# Shaping a nanobody against a Sphingopyxis reductase domain

The target was a reductase C-terminal domain-containing protein from Sphingopyxis, possibly just one domain of it.

Target sequence: MLNGANANARTAMAGISSGANELSLRGDPATGAFSVFCFRDRRLLAVESVNRPQDQRAARKLILTQGLTPDQARDEDADLRAITAVRQECIGA

Starting nanobody, numbered sequentially along the chain: QVQLQESGGGLVQAGGSLRLSCAASGTILVLNLMGWYRQAPGKERELVASIFSGGSTKYADSVKGRFTISRDNAKNTVYLQMNSLKPEDTAVYYCAVLQILGLSGLKYSHYWGQGTQVTVSS

Predicted starting complex, target first:
């Protein structure tokens, strides 16, 4: 339905995407709501989102704690907040 | 700036197979997600399968194990191999591409094809 660049979309960013060599998309661009999870060598560097505040709320902690895989990032059934909670328990932080 | 041309739709009996193709022309960027969506009469358009330029794939639960998405980067063409077709797969199938124009302030573009009819008779 939508064709062309979507420069007016609401976007948000956590982290710095420079150096990324693998991207995972979460959500569905057709709906206008998606996030790009930027990895380098399977380490999460950044999350850049369009209309997905829930992804942004989890993003900073996911970047700090690491443990999210590219497959998990694209899997909308994966609970990003649960992944951060398990990671914190494992390291005692 | 991007045009998408679907082909391969048609009428097929249940249990049969079809292979859809979608050729992208124009300015195709390195980072892109190509995919197939479908819309049956009276239903919302839904994602069927997508494939990122890096090769990672995503499938709707209803098609897992039966449909396979693939791409030929040299031809900027995406394919959907549809096996074990069922009457409920009947829909107009649309090709789509999301192109990432830039990161560090995400910019993107999204393009749709005109659709190709797939009809699966019982």
């Amino acid at each position: 339905m939508l064709n062309g660049a979507n420069a007016n979309a609401r976007t948000a960013m956590a982290g710095i995407s420079s150096g990324a060599n693998e991207l995972s998309l979460r959500g569905d661009p057709a709906t206008g709501a998606f996030s790009v999870f930027c990895f380098r060598d399977r380490r999460l560097l950044a999350v850049e989102s369009v209309n997905r505040p829930q992804d942004q709320r989890a993003a900073r902690k996911l970047i700090l704690t690491q443990g999210l895989t590219p497959d998990q990032a694209r899997d909308e059934d994966a609970d990003l907040r649960a992944i951060t909670a398990v990671r914190q328990e494992c390291i005692g932080a | 700036q991007v045009q998408l041309q679907e082909s391969g739709g048609g009428l097929v009996q249940a249990g049969g197979s079809l292979r859809l193709s979608c050729a992208a022309s124009g300015t195709i960027l390195v980072l892109n997600l190509m995919g197939w969506y479908r819309q049956a009469p009276g239903k919302e358009r839904e994602l069927v399968a997508s494939i990122f330029s890096g090769g990672s794939t995503k499938y709707a639960d209803s098609v897992k194990g039966r449909f396979t998405i693939s791409r030929d980067n040299a031809k900027n063409t995406v394919y959907l191999q549809m096996n074990s077709l069922k009457p409920e797969d009947t829909a107009v199938y649309y090709c789509a591409v999301l192109q990432i124009l830039g990161l560090s302030g995400l910019k993107y573009s999204h393009y749709w094809g005109q659709g190709t009819q797939v009809t699966v008779s019982s």

However plausible, the structures and binding effects described here are computed predictions, not measurements.

## CDR3 and its surroundings

The first step combined L103F and L106E in the binder's CDR3. Leu103 had rested against the target's Ser17, Leu23, Cys38 and Glu48, while Leu106 touched Phe34 and Val36 and hydrogen-bonded to Glu48 through its backbone. The variant underperformed the starting design badly in silico, and no reliable complex emerged. A glutamate probably sat poorly among greasy side chains and beside another acid, though the bulkier phenylalanine may have shared the blame.

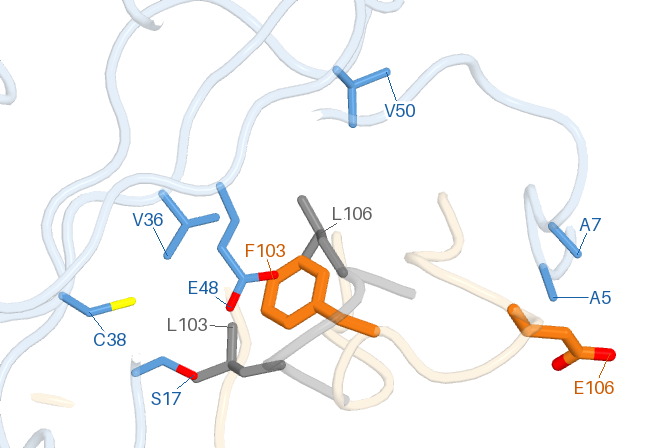
L103F and L106E overlaid on the earlier pose near the target's Ser17, Val36, Cys38 and Glu48, with old side chains gray, new ones orange and target residues blue. Here and below, any dashes link polar atoms that lie close in one sampled model; the text follows the consensus of the predictions, so the two can differ.

Next came L31V and H110Q. The binder's Leu31 had leaned on the target's Leu23, and His110 shared a backbone hydrogen bond with the target's Gly4. This pair outperformed the start in silico and became the template, the design on which further changes were made. Val31 only grazed Leu23, while Gln110 kept the backbone bond and reached the target's Pro29. The binder's Tyr94 also met the target's Met1. The added packing may have helped, but neither change was tested alone.

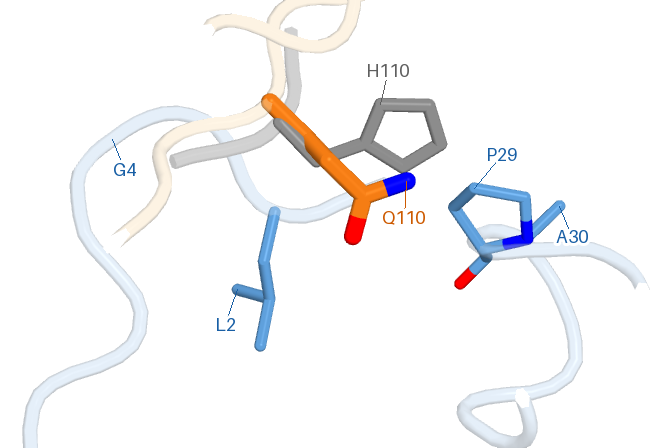
H110Q with the target's Gly4, Pro29 and Ala30.

S104G and S109Y followed. The binder's Ser104 had bonded to the target's Ser17 and Glu48 through its backbone, and to Ser17 through its hydroxyl too. Ser109 lay against the target's Gly4 and Ala5. In silico, the result fell far below the template, with no dependable binding geometry. Glycine removes the hydroxyl and loosens the backbone, which could have unsettled the loop, although the tyrosine could not be cleared.

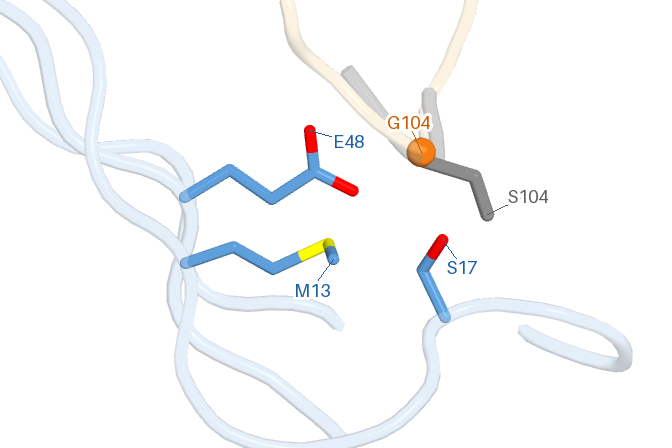
S104G with the target's Met13, Ser17 and Glu48.

The step after that tried L98Y and S109T, where the binder's Leu98 had touched the target's Pro29, and Ser109 its Gly4 and Ala5. It underperformed by a wide margin in silico. Thr109 kept the serine's contacts, and Tyr98 even added packing and a hydrogen bond to the target's Ala30. Elsewhere, however, the binder's Leu103 lost Glu48, Ser104 lost its backbone bond to Ser17, and Lys58 lost a bond to the target's Gly27. The local gain may have come at the cost of the wider fit.

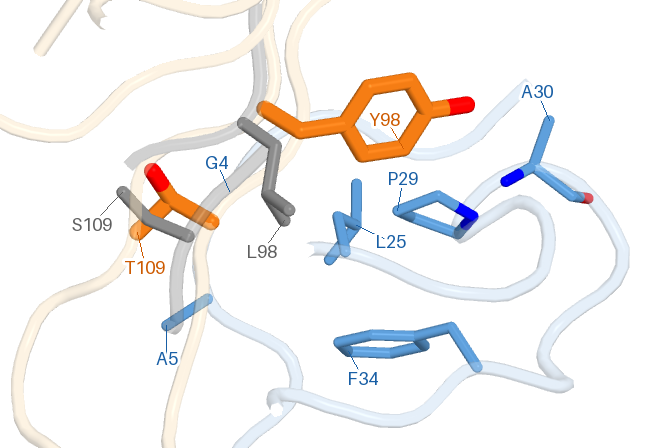
L98Y and S109T with the target's Gly4, Ala5, Pro29 and Ala30.

## CDR2 and the flanks of CDR3

S56W and L101F enlarged two binder residues that had made only glancing contact, Ser56 with the target's Arg74 and Leu101 with its Ala5. The variant outperformed the template in silico and replaced it. Trp56 spread over the target's Ser24, Leu25 and Arg74 and hydrogen-bonded to the backbone of Leu23, while Phe101 settled against Ala5. An indole offers both a broad face and a hydrogen-bond donor, which plausibly suited this strand, though both changes may have contributed.

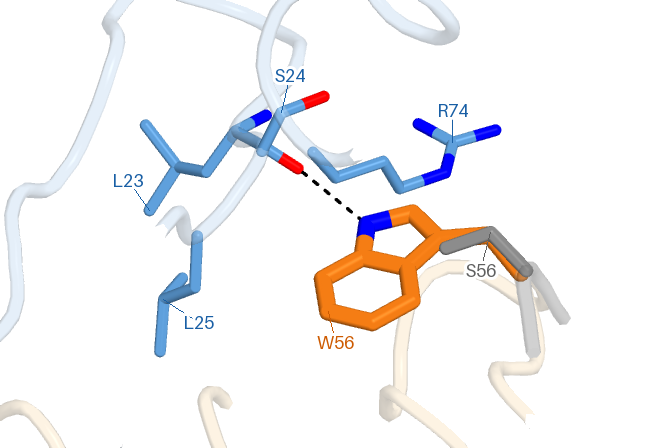
S56W with the target's Leu23, Ser24, Leu25 and Arg74.

V30K, S109K and Q110L were then made together. The binder's Val30 had no lasting contact, Ser109 touched the target's Ala5, and Gln110 met its Gly4 backbone and Pro29. Outperforming the template in silico, this design took over, with all three changes carried forward. Neither lysine engaged the target steadily. Leu110 traded the glutamine's contacts for packing on the target's Ala30, and the binder's Tyr108 lost touch with the target's Ala9. A nonpolar partner may suit Ala30, but the contacts alone did not explain the gain.

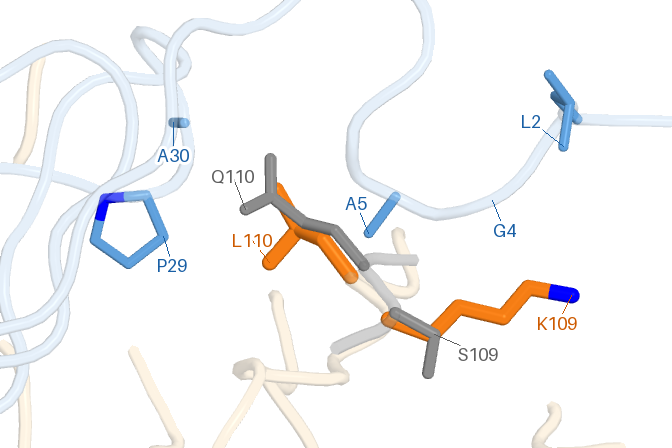
Q110L and S109K with the target's Gly4, Ala5, Pro29 and Ala30.

## Around the target's Pro29, Phe34 and Val50

L98I and Y108F altered the binder's Leu98, which sat on the target's Pro29, and Tyr108, which lay across its Phe34 and Val50. The pair underperformed heavily in silico. Both new residues kept those partners, yet the binder's Lys58 gave up its hold on the target's Leu25 and Arg74 for a salt bridge with Glu76. Altered branching or the missing hydroxyl may have nudged the whole nanobody; the local contacts offered no explanation.

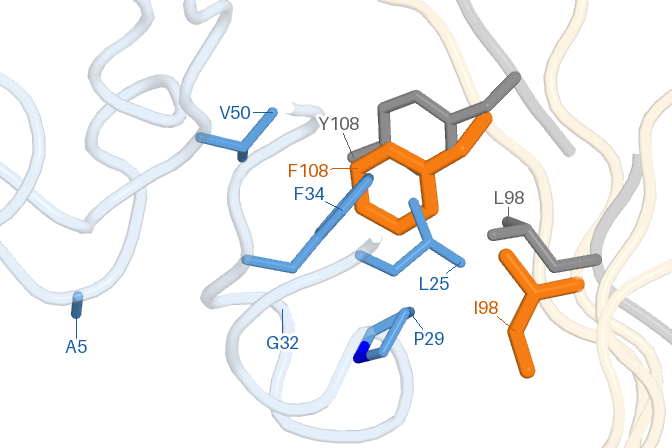
Y108F and L98I with the target's Pro29, Phe34 and Val50.

Another step introduced F52D, L98H and Y108R. The binder's Phe52 had covered the target's Leu23, Leu98 its Pro29, and Tyr108 its Phe34 and Val50. Here the in silico underperformance was severe, and the nanobody found no convincing placement. Charged or polar groups now faced nonpolar surfaces, where they would probably shed water without finding a partner in return.

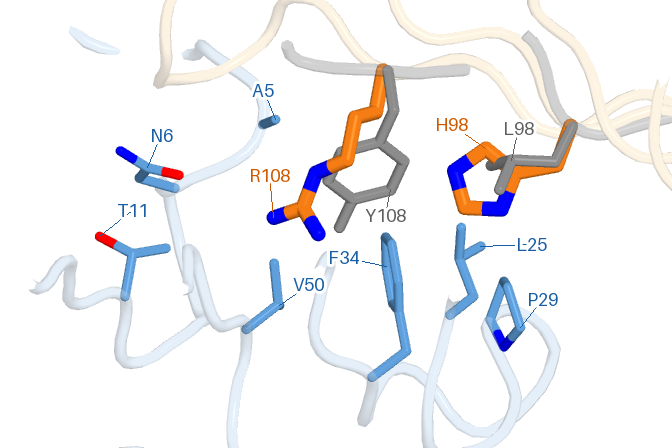
Y108R and L98H overlaid on the template's pose with the target's Pro29, Phe34 and Val50.

L98Y returned, now with L103I. The binder's Leu98 had rested on the target's Pro29, and Leu103 among its Ser17, Leu23, Cys38 and Glu48. The template far outperformed this variant in silico. Tyr98 added the target's Leu25 and Phe34, but Ile103 lost Leu23 and Glu48 while picking up Ala20. The binder's Lys58 again switched to the target's Glu76. Isoleucine branches closer to the backbone than leucine and may have filled the site less well, though Tyr98 had already featured in one loss.

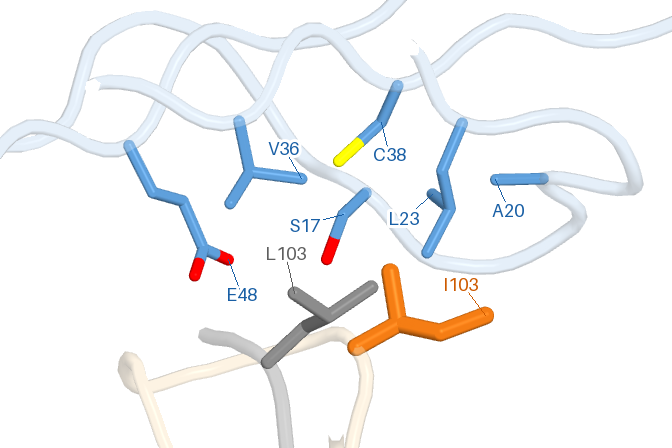
L103I with the target's Ser17, Ala20, Leu23, Cys38 and Glu48.

F52Y and Y108L came next, replacing the binder's rings on the target's Leu23 and on its Phe34 and Val50, respectively. This combination underperformed sharply in silico and gave no trustworthy complex. Leucine lacks tyrosine's reach and flat face, and a new hydroxyl at position 52 may have been hard to accommodate. Either could have been responsible.

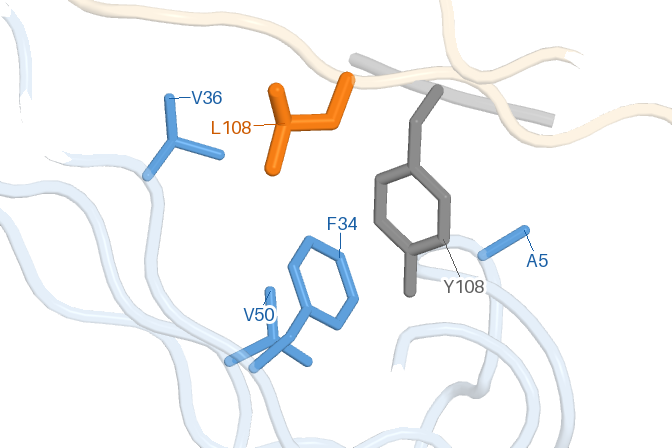
Y108L with the target's Phe34, Val36 and Val50.

L33G, L98V and Y108D each shrank a binder side chain. Leu33 had brushed the target's Leu25 and Pro29, Leu98 had touched Pro29, and Tyr108 had covered Phe34 and Val50. The design landed well short of the template in silico and docked differently. Gly33 only skimmed the target's Leu23, Val98 skimmed Leu23, Phe34 and Val36, and Asp108 held no stable contact. Too little nonpolar surface probably remained to fix the original orientation.

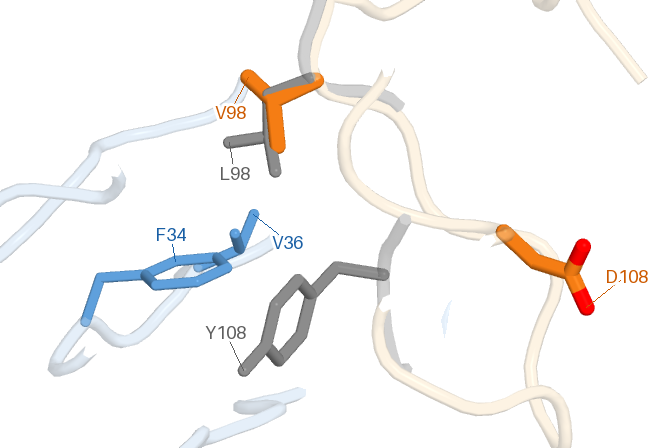
L98V and Y108D with the target's Phe34 and Val36, the old binder overlaid on the new pose.

## Along the target's Leu23 to Leu25 strand

W56S restored the binder's original serine, alongside K109Y. Trp56 had bonded to the target's Leu23 backbone and covered Ser24, Leu25 and Arg74, while Lys109 had no regular partner. In silico, this step underperformed greatly. Ser56 still bonded to Leu23 but lost the packing, and Tyr109 reached the target's Ala5. The binder's Lys58 also lost its bonds to Leu25 and Arg74. This suggested that the tryptophan's broad surface mattered more than its hydrogen bond, although Tyr109 had accompanied an earlier loss too.

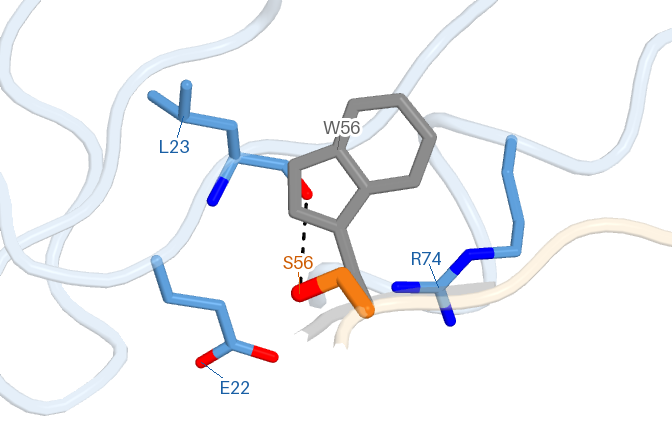
W56S with the target's Glu22, Leu23 and Arg74, the old binder overlaid on the new pose.

L33Y was then paired with Y108L. The binder's Leu33 had been in light contact with the target's Leu25 and Pro29, and Tyr108 in firmer contact with Phe34 and Val50. A large underperformance followed in silico. Tyr33 pressed on Leu25 and Pro29, and Leu108 kept the tyrosine's partners, but the nanobody shifted and its Trp56 came away from the target's Leu23, Ser24 and Leu25. The larger residue at 33 may have levered CDR2 off the strand.

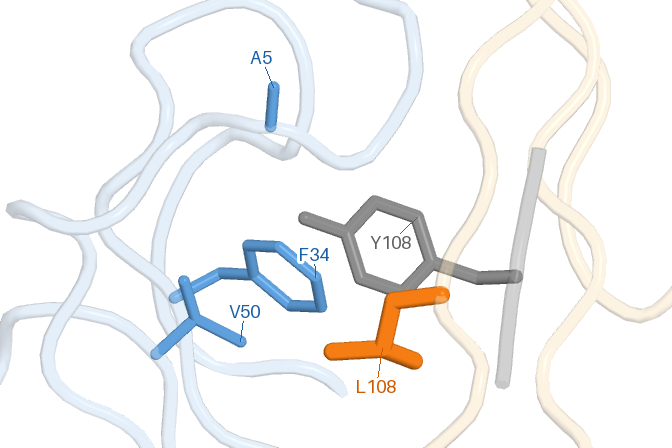
Y108L with the target's Ala5, Phe34 and Val50.

W56Y and K58D both fell in CDR2. The binder's Trp56 had spanned the target's Leu23 to Leu25 and Arg74, while Lys58 bonded to the backbones of Leu25 and Arg74 and lay against the arginine. The variant underperformed in silico, though less drastically than the preceding one. Tyr56 kept Ser24 and Arg74 and moved its hydrogen bond to Leu25, but Asp58 made no lasting contact. Tyrosine seemed a partial substitute, whereas a short acid cannot donate hydrogen bonds to backbone carbonyls as lysine can.

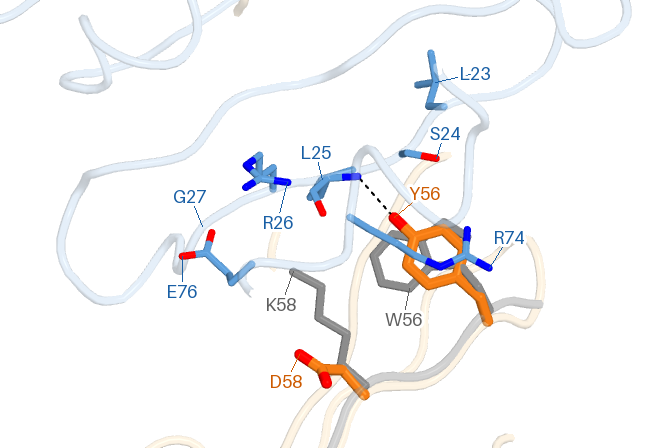
W56Y and K58D with the target's Leu23, Ser24, Leu25, Arg74 and Glu76.

## Across the face of the target's strands

L103F reappeared with Y108M. The binder's Leu103 had nestled among the target's Ser17, Leu23, Cys38 and Glu48, and Tyr108 against Phe34 and Val50. Although both replacements were hydrophobic, the design underperformed steeply in silico, with no credible docking. Shape probably mattered as well as greasiness: a rigid ring may have crowded one site while a flexible methionine supported the other poorly.

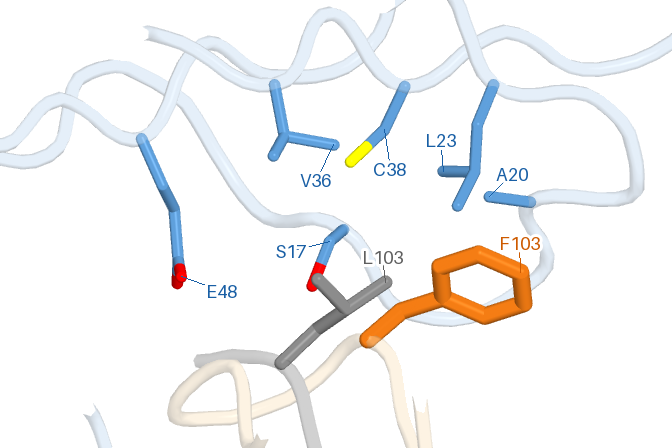
L103F with the target's Ser17, Leu23, Cys38 and Glu48.

L33F, Y108F and L110D changed the binder residues that grazed the target's Leu25 and Pro29, covered its Phe34 and Val50, and touched its Ala30, respectively. In silico, the template outperformed them by a long way, and the variant's placement was uncertain. Extra bulk at 33, the lost hydroxyl at 108 and an acid beside a nonpolar contact were all possible causes.

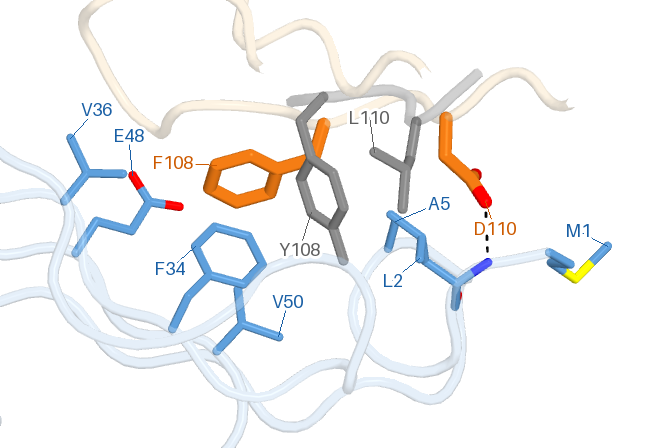
Y108F and L110D with the target's Met1, Leu2, Phe34 and Val50.

F52Y was tried again, with Y108N. The binder's Phe52 had sat on the target's Leu23, and Tyr108 on its Phe34 and Val50. The pair underperformed severely in silico, yielding no well-defined complex. A small polar asparagine would likely leave that hydrophobic patch uncovered, and the effect of Tyr52 could not be separated out.

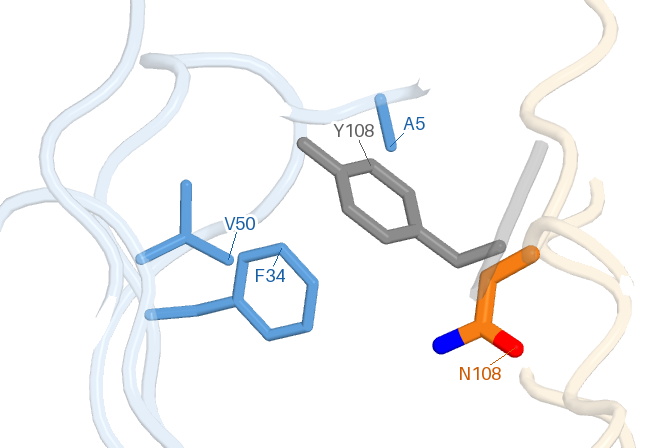
Y108N overlaid on the template's pose with the target's Ala5, Phe34 and Val50.

K58E, L103S and L106R touched both CDR2 and CDR3. The binder's Lys58 had held the target's Leu25 and Arg74, Leu103 had filled the site by Leu23 and Cys38, and Leu106 had covered Phe34 and Val36. This variant fared far worse than the template in silico and had no reliable pose. It removed a hydrogen-bond donor and made both leucine sites polar, probably weakening several anchors at once.

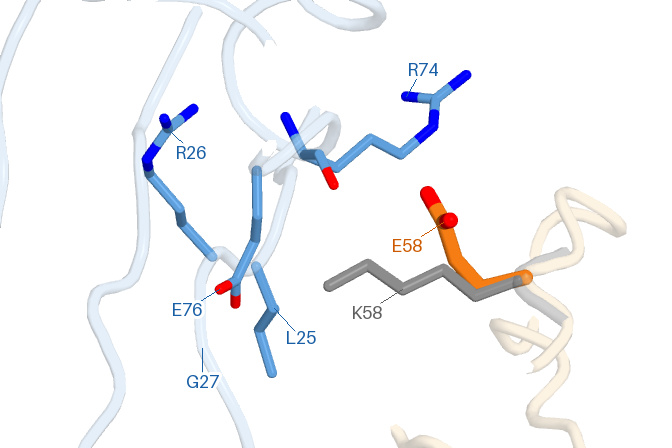
K58E overlaid on the template's pose with the target's Leu25, Arg74 and Glu76.

## What the target wants

The best design was the template from the sixth step, carrying V30K, L31V, S56W, L101F, S109K and H110L. It far outperformed the start in silico, and its interface was predicted with confidence.

Its sequence: QVQLQESGGGLVQAGGSLRLSCAASGTILKVNLMGWYRQAPGKERELVASIFSGGWTKYADSVKGRFTISRDNAKNTVYLQMNSLKPEDTAVYYCAVLQIFGLSGLKYKLYWGQGTQVTVSS

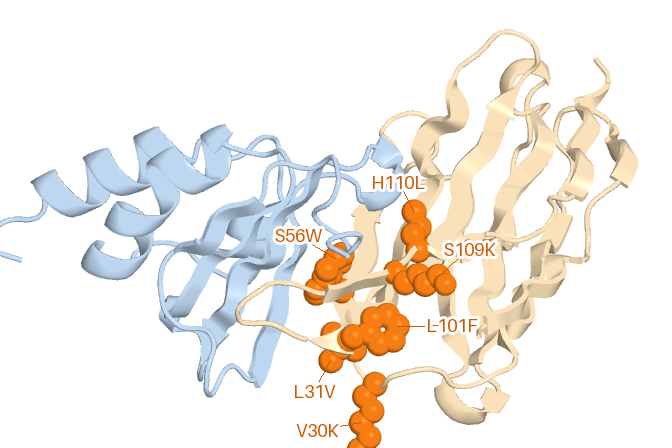
The whole final complex, with the target pale blue, the binder pale orange and side chains that differ from the start as orange spheres.

The predictions favored a closely fitted, hydrophobic CDR3: Leu98 on the target's Pro29, Leu103 between its Leu23 and Cys38, Leu106 on Phe34 and Val36, and Tyr108 on Phe34 and Val50. The binder's backbone at 104 to 106 bonded to the target's Glu48, and Ser104 also held Ser17. Every variant that altered 98, 103, 104, 106 or 108 lost heavily, though always with more than one change at a time.

In CDR2, the predictions favored Phe52 on the target's Leu23, a broad aromatic such as Trp56 across Ser24, Leu25 and Arg74, and a long donor such as Lys58 reaching the target's backbone. The binder's Tyr37, Leu110 and Trp112 gathered around the target's Ala30, with Tyr37 also bonding to Asp28.

Gains came from the margins, in variants that left the central side chains intact. The predictions argued against charges on the hydrophobic patches, an acid at binder position 58, aromatic bulk at 33, and assuming that a similar side chain would do at 98, 103 or 108.